The starting design is an 89-residue minibinder that lays two helices against a HIT family protein from Flavobacteriales.

Target sequence: MTSIFSKIVKNELNCFKIHEDKNHLAFLDIRPNTKGHTLCIPKKENDYIFDLSEKEFLDLMKFARIVAVGLKKVIDCSRIAISVVGLEINHTHIHLIPINSMDDLNFNYNVSFSEEEMKNIAEKIKDSISY

Starting design: SEEEEEEEEEEERIRKIIREYREEFYEMMREFRKSPGKLGKDERKEQKRAIKRYFREQIRMLRQYLDAQGFDGPLYGEAEDFLREIDRN

Computed backbone of the complex, before any changes:
């Protein structure tokens, strides 16, 4: 069995890739709370984030921090919120959400972007991480 | 056009994904039903719920993907049909 996120890792489903290393992938959430809402996942399929070994957990968080720093450079926002929920899909994922108010953390709301806008957003963030 | 061909190829990949999840679901349910009664009634009930929840979560995420990508016709309907199949089993 493989999750939908594992199918993205295997290129069976498309995504707007932000960053990648040997064990991790970051891509734009397709139903973003705000512009730049990004998901960071381990490539190894794991449901509950706290079932990761200490090393796996710390490596994932280090990866997410790199992405968050790049995200903040590109997206006009007060800060990047970090959240782990995991009730909607059984594959560990960290939410990185550019926010200006607490209302931006309401998962019942989202904003829409065209495919071209999403590609441009992803490319700008990706470029910011190169250093 | 090239855009229409790329969209049709993606639709076929997604249809394949749904078919594979459907096949896996029924295989797991078949194996679940063949299990000896080693587990208690509550434990078997929880095992069944875990199987259904796993596939429901995948298909709900796929449905969101389809909606966001503009595949809100037949493929979206196939995902919804499978969600109903999961609930009925």
């Amino acid at each position: 069995m493989t999750s939908i996120f594992s199918k993205i890792v295997k290129n069976e489903l498309n995504c707007f890739k932000i960053h990648e290393d040997k064990n991790h992938l970051a891509f734009l959430d397709i139903r973003p709370n705000t512009k730049g809402h990004t998901l960071c996942i381990p490539k190894k399929e794991n449901d509950y984030i706290f079932d990761l070994s200490e090393k796996e957990f710390l490596d994932l968080m280090k990866f997410a921090r790199i992405v968050a720093v790049g995200l903040k450079k590109v997206i006009d926002c007060s800060r990047i919120a970090i959240s782990v929920v995991g009730l909607e899909i059984n594959h560990t994922h960290i939410h990185l959400i550019p926010i200006n108010s607490m209302d931006d953390l309401n998962f019942n709301y989202n904003v829409s972007f065209s495919e071209e806008e999403m590609k441009n957003i992803a490319e700008k963030i990706k470029d910011s991480i190169s250093y | 056009s090239e855009e229409e061909e790329e969209e049709e190829e993606e639709e076929e990949r997604i249809r394949k994904i749904i078919r594979e999840y459907r096949e896996e679901f029924y295989e797991m349910m078949r194996e679940f039903r063949k299990s000896p009664g080693k587990l208690g009634k509550d434990e078997r009930k929880e095992q069944k719920r875990a199987i259904k929840r796993y596939f429901r979560e995948q298909i709900r995420m796929l449905r969101q993907y389809l909606d966001a990508q503009g595949f809100d016709g037949p493929l979206y309907g196939e995902a919804e049909d499978f969600l109903r199949e999961i609930d009925r089993n």

From the binder's first helix, Ile17, Tyr21 and Met28 cover the target's N-terminal stretch, with Tyr21 hydrogen bonding to the backbone of target Thr2 and Ile4. The second helix runs from Tyr54, beside target Met1, past Met61, on target Ile4 and Ile89, to Tyr65 and Ala68, near target Ile30. Nothing here has been tested at the bench, so all structures and changes in binding are a model's predictions. Each variant is built on the current lead, initially the starting design, and compared with it.

With p.Met61Phe, the modelled interaction gets much stronger. The methionine touched target Ile4 and Ile89. The phenylalanine keeps both and also reaches target Phe5, Ile8 and Ile30. These side chains form a hydrophobic patch, which a broad, rigid ring probably covers better than a slender, flexible chain. A few neighbouring contacts with target Ser3 and Ile4 lapse, and this variant becomes the current lead.

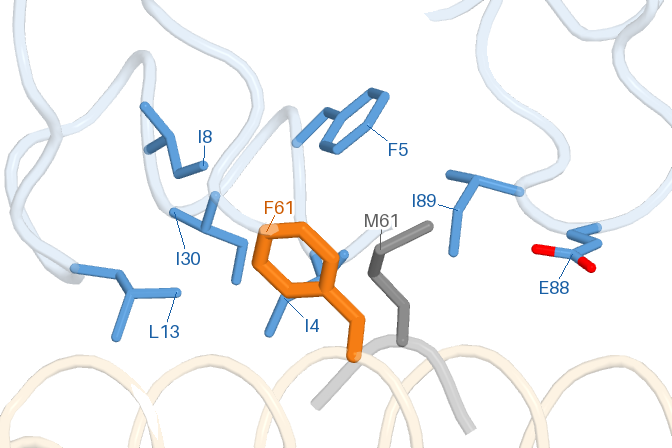
The p.Met61Phe site with target Ile4, Phe5, Ile8, Ile30 and Ile89, showing the old side chain in gray, the new one in orange and target residues in blue. In every panel, a dashed line is a polar contact in that particular model; the text goes by what most predictions agree on, which may be fewer bonds.

The mutation p.Glu24Ala makes the modelled interaction much weaker. Glu24, on the binder's first helix, only grazed target Met1 and Thr2. With alanine there, the binder adopts a different pose, in which this position lies at the fringe of target Leu13. The glutamate's faint contacts do not explain so large an effect. Glu24 stays.

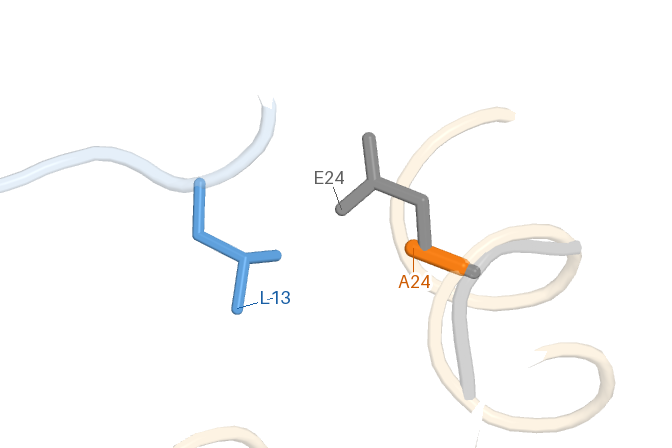
The p.Glu24Ala site near target Leu13, with the old binder laid onto the new pose.

Combining p.Glu10Phe/p.Met28Leu/p.Gln64Lys/p.Gln69Arg leaves the modelled interaction about where it was. On the second helix, Lys64 forms a salt bridge with target Glu88, and Arg69 forms one with target Glu115. On the first, Leu28 rests against target Met1 as the methionine did, while Phe10 gives up the glutamate's hydrogen bond to target Asn14. The gains and losses may cancel, or the salt bridges may be worth little in competition with water. None of these mutations is kept.

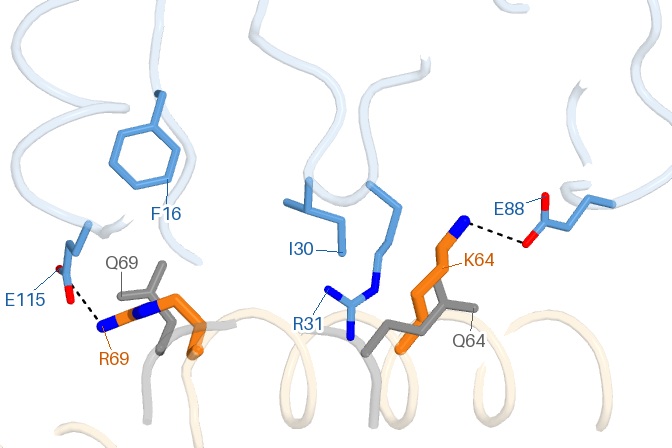
The p.Gln64Lys/p.Gln69Arg sites with target Arg31, Glu88 and Glu115.

The modelled interaction gets stronger with p.Glu57Tyr. Before and after, this second-helix position lies against target Glu88, so the contact partner is unchanged. What differs is the chemistry: an acid facing another acid gives way to a neutral side chain, which plausibly relieves repulsion. Tyr57 joins Phe61 in the current lead.

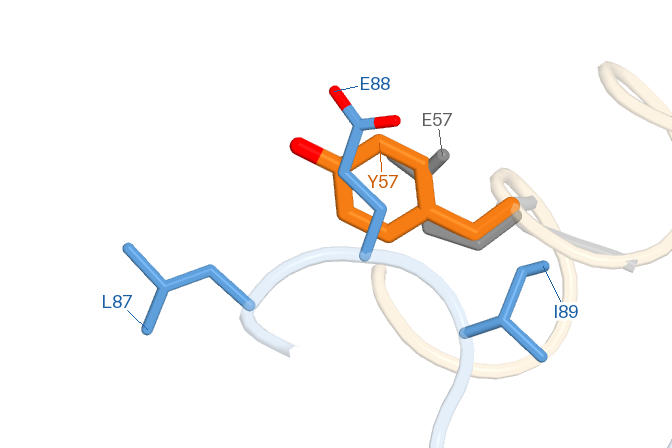
The p.Glu57Tyr site with target Leu87, Glu88 and Ile89.

Enlarging a ring with p.Phe61Trp makes no real difference to the modelled interaction. Tryptophan sits on the same target Ile4, Phe5, Ile8 and Ile30, and touches target Ile89 where the current lead's phenylalanine touches target Leu13. The patch seems to have room for the larger ring without rewarding it, and Phe61 is retained.

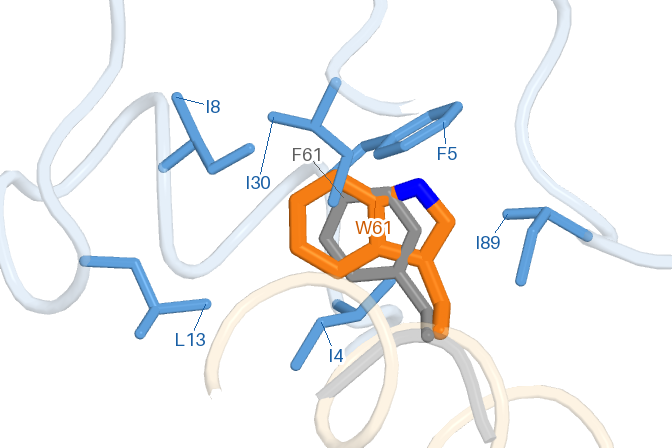
The p.Phe61Trp site with target Ile4, Phe5, Ile8, Leu13, Ile30 and Ile89.

Under p.Glu10Met/p.Glu24Asp/p.Tyr57Phe/p.Tyr65Ser, the modelled interaction weakens sharply. The binder settles in a different pose, with Phe57 against target Phe16 and Ile30, away from target Glu88. Asp24 pairs with target Lys7 but also comes close to the like charge of target Glu12. Met10 and Ser65 find no lasting partner, whereas the residues they replace both hydrogen bonded to target Asn14. With so much moving at once, no single mutation can be blamed, and the set is dropped.

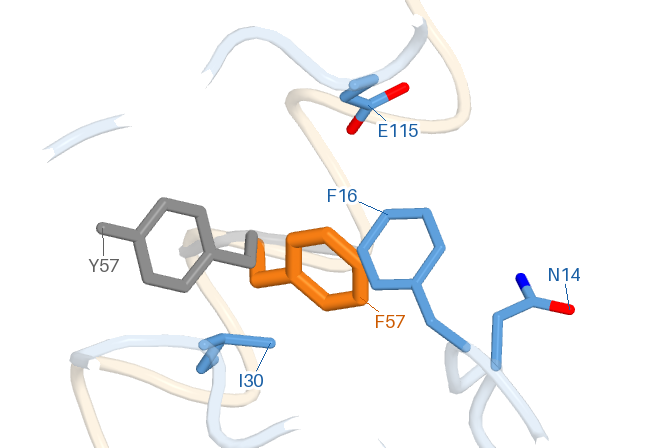
The p.Tyr57Phe site with target Asn14, Phe16, Ile30 and Glu115, with the old binder laid onto the new pose.

For p.Ile14Val/p.Phe55Gln/p.Tyr57Arg/p.Tyr65Glu, the modelled interaction is far weaker. The model cannot place this binder reliably, so there are no new contacts to interpret. In the current lead, Ile14 skims target Leu13, Phe55 meets target Met1, Tyr57 meets target Glu88, and Tyr65 spans target Leu13, Asn14 and Ile30. Swapping those aromatics for polar or charged side chains may remove too much nonpolar surface. The current lead stands.

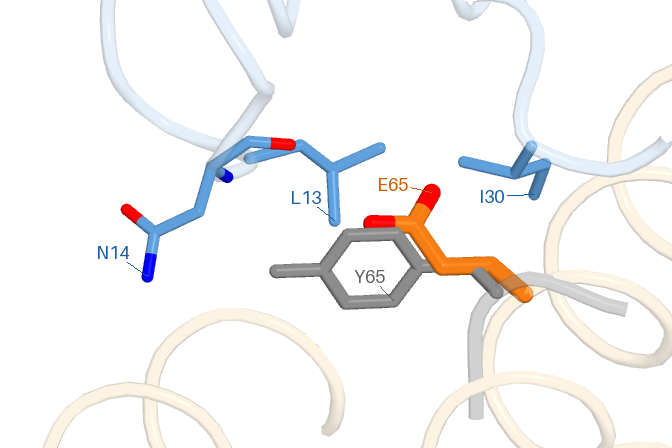
The p.Tyr65Glu site with target Leu13, Asn14 and Ile30.

The variant p.Met28Phe/p.Tyr54Leu/p.Phe61Met/p.Gln64Tyr holds the modelled interaction roughly level. Back at methionine, position 61 again reaches only target Ile4 and Ile89. Tyr64, however, extends from target Arg31 onto Ile30, Phe28 and Leu54 keep their predecessors' partners, and binder Tyr21, Glu24 and Gln58 close in on target Met1. Since methionine was much poorer at 61 when compared directly, the other mutations may be compensating. The variant is not adopted.

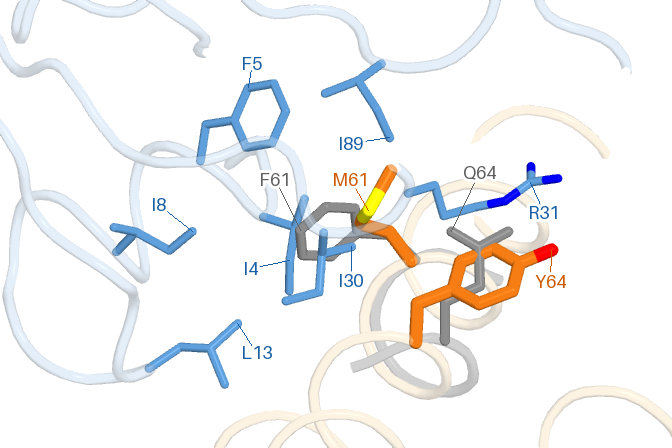
The p.Phe61Met/p.Gln64Tyr sites with target Ile4, Phe5, Ile8, Ile30, Arg31 and Ile89.

After p.Met28His, the modelled interaction is essentially unchanged. Histidine leans on target Met1 just as methionine does. Leucine and phenylalanine made that contact too, which suggests that the tip of the target's chain is undemanding about its partner here. Met28 remains.

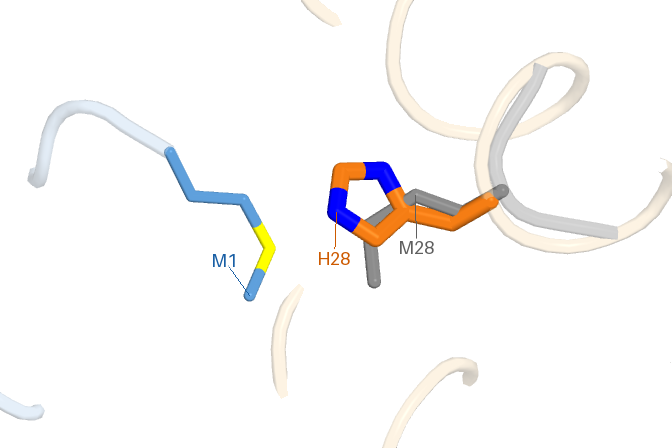
The p.Met28His site with target Met1.

With p.Glu6Arg/p.Ile17Val/p.Phe61Tyr/p.Gln69Phe, the modelled interaction strengthens. Gln69 only brushed target Phe16 and Glu115, whereas Phe69 lies along target Asn14, Cys15 and Phe16. Tyr61 still covers target Ile4, Phe5, Ile8 and Ile30, Val17 keeps target Lys7 and Leu13, and position 6 has no lasting contact either way. The added surface at 69 is a plausible contributor, but its effect cannot be separated from the rest. The whole set passes into the current lead.

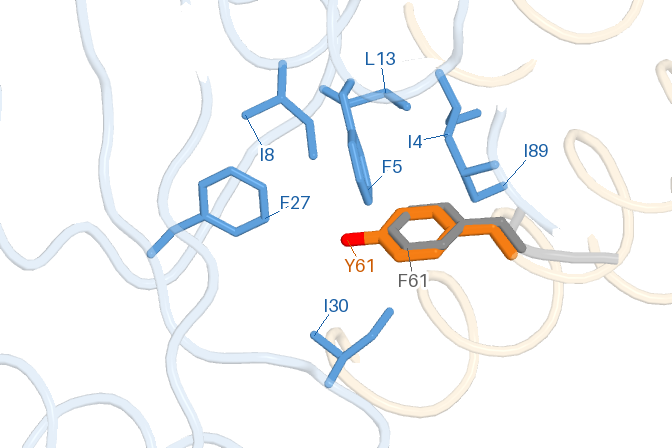
The p.Phe61Tyr site with target Ile4, Phe5, Ile8, Leu13, Phe27 and Ile30.

The pair p.Tyr21Gly/p.Met28Leu weakens the modelled interaction. Tyr21 hydrogen bonded to the backbone of target Thr2, Ser3 and Ile4 and lay against target Lys7. Glycine offers none of this, and it also tends to destabilize helices. Binder Glu20 loses its salt bridge to target Lys7 as well, while Leu28 stays on target Met1. The missing tyrosine is the likelier cause, though it is not tested alone. Both mutations are discarded.

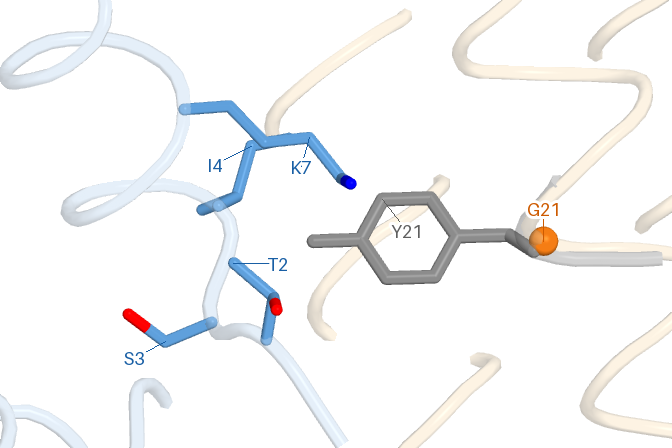
The p.Tyr21Gly site with target Thr2, Ser3, Ile4 and Lys7.

The modelled interaction gets weaker with p.Gln58Asn/p.Tyr61Leu/p.Tyr65Ile/p.Ala68Tyr. Tyr68 reaches well beyond the alanine, hydrogen bonding to the backbone of target Phe113, Ser114 and Glu115, and Asn58 preserves the bond to the backbone of target Ile4. But Leu61 lets go of target Ile8 and Ile30, and Ile65, whose side chain cannot hydrogen bond, loses the link to the backbone of target Asn14. New contacts at the edge apparently fail to repay losses nearer the centre, and the current lead is unchanged.

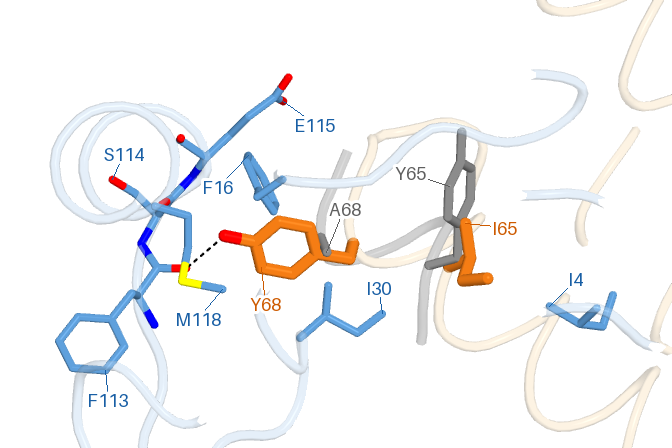
The p.Ala68Tyr/p.Tyr65Ile sites with target Phe16, Ile30, Phe113, Ser114 and Glu115.

Introducing p.Ile14Phe/p.Gln58Gly makes the modelled interaction much weaker. Phe14 meets target Leu13 more fully than the isoleucine did. Gly58, though, loses the glutamine's hydrogen bond to the backbone of target Ile4, and binder Tyr21 also slips off that residue's side chain. The lost bond, a more flexible second helix or the bulk at 14 could each contribute. Neither mutation is carried forward.

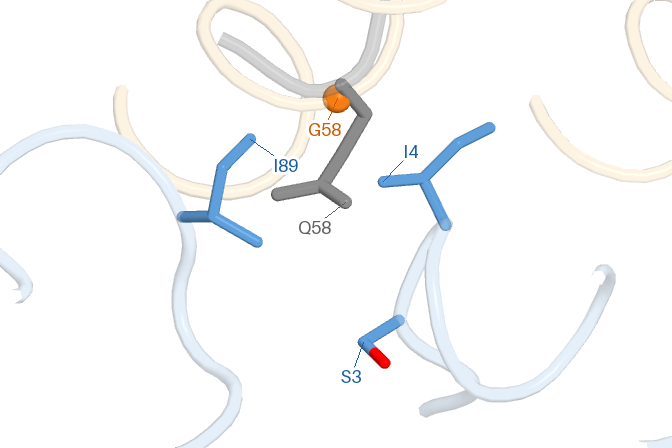
The p.Gln58Gly site with target Ser3, Ile4 and Ile89.

The variant p.Tyr54Phe/p.Tyr65Asn gives a stronger modelled interaction. Phe54 stays against target Met1 and Asn90 but, lacking a hydroxyl, drops the tyrosine's bonds to the backbone of target Thr2 and Ser3. The smaller Asn65 still touches target Leu13 and still bonds to the backbone of target Asn14. Nearby, binder Gln58 settles against target Ile4, and binder Arg13 bonds to the backbone of target Asn11. These small shifts do not clearly explain the gain or assign it to either mutation. Both enter the current lead.

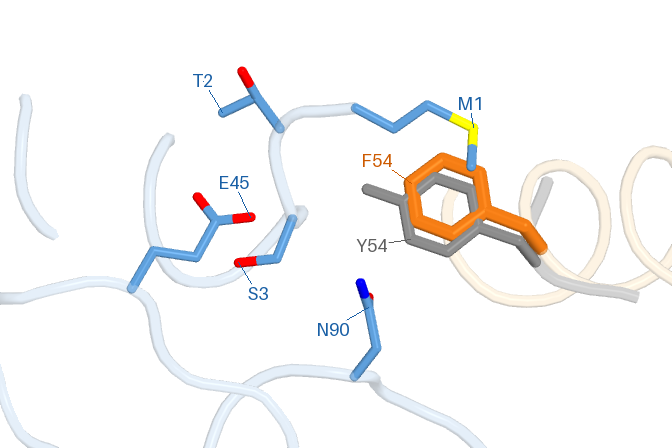
The p.Tyr54Phe site with target Met1, Thr2, Ser3, Glu45 and Asn90.

Little changes in the modelled interaction with p.Arg13Lys/p.Gln64Arg. Lys13 makes the arginine's hydrogen bond to the backbone of target Asn11. Arg64 stays beside target Arg31 and adds a contact with target Ile30, though placing one positive charge by another may offset that. The current lead keeps Arg13 and Gln64.

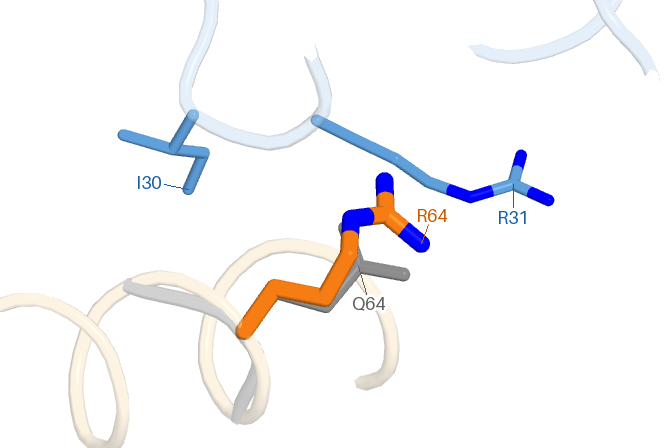
The p.Gln64Arg site with target Ile30 and Arg31.

With p.Tyr57Asn, the modelled interaction stays about the same. Asparagine remains against target Glu88 and adds a hydrogen bond to its backbone. That a small amide matches the ring suggests the earlier gain at 57 came mainly from removing the negative charge. Tyr57 is retained.

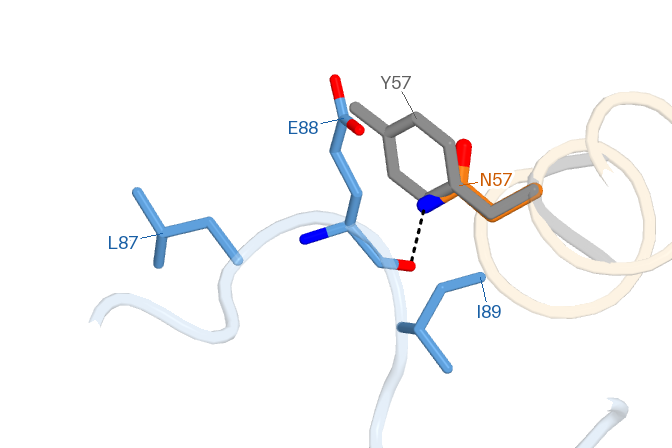
The p.Tyr57Asn site with target Leu87, Glu88 and Ile89.

The best design overall carries p.Glu6Arg/p.Ile17Val/p.Tyr54Phe/p.Glu57Tyr/p.Met61Tyr/p.Tyr65Asn/p.Gln69Phe. Its modelled interaction is far stronger than the starting design's, and its interface is predicted with confidence.

Final design: SEEEEREEEEEERIRKVIREYREEFYEMMREFRKSPGKLGKDERKEQKRAIKRFFRYQIRYLRQNLDAFGFDGPLYGEAEDFLREIDRN

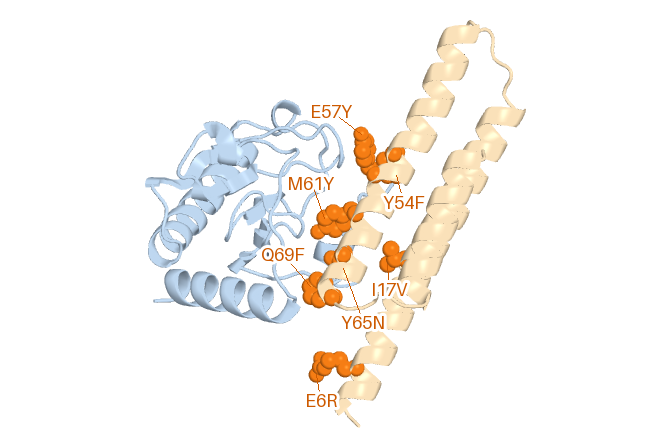
The whole final complex, with the target in pale blue, the binder in pale orange and side chains that differ from the start as orange spheres.

For this target, the predictions favor an aromatic ring at binder position 61, over the hydrophobic patch of target Ile4, Phe5, Ile8 and Ile30. Phenylalanine, tryptophan and tyrosine all fit. At binder position 57, facing target Glu88, they favor a neutral residue such as tyrosine or asparagine over an acid.

Around that centre, the favored designs hydrogen bond to the target's backbone, with Tyr21 and Gln58 at its N-terminal stretch and asparagine or tyrosine at 65 reaching target Asn14. They also set phenylalanines at 54 and 55 against target Met1, and another at 69 along target Asn14 to Phe16. The evidence for these positions comes from grouped mutations and is less direct. Binder positions 28 and 64 appear tolerant.

The predictions argue against replacing binder Glu24 with alanine, however slight its contacts look, and against variants that put glycine at 21 or 58 or strip several aromatics from the second helix together. Extra salt bridges and hydrogen bonds at the rim bring no net predicted gain in the combinations tried, so covering the hydrophobic patch and keeping the backbone bonds come first.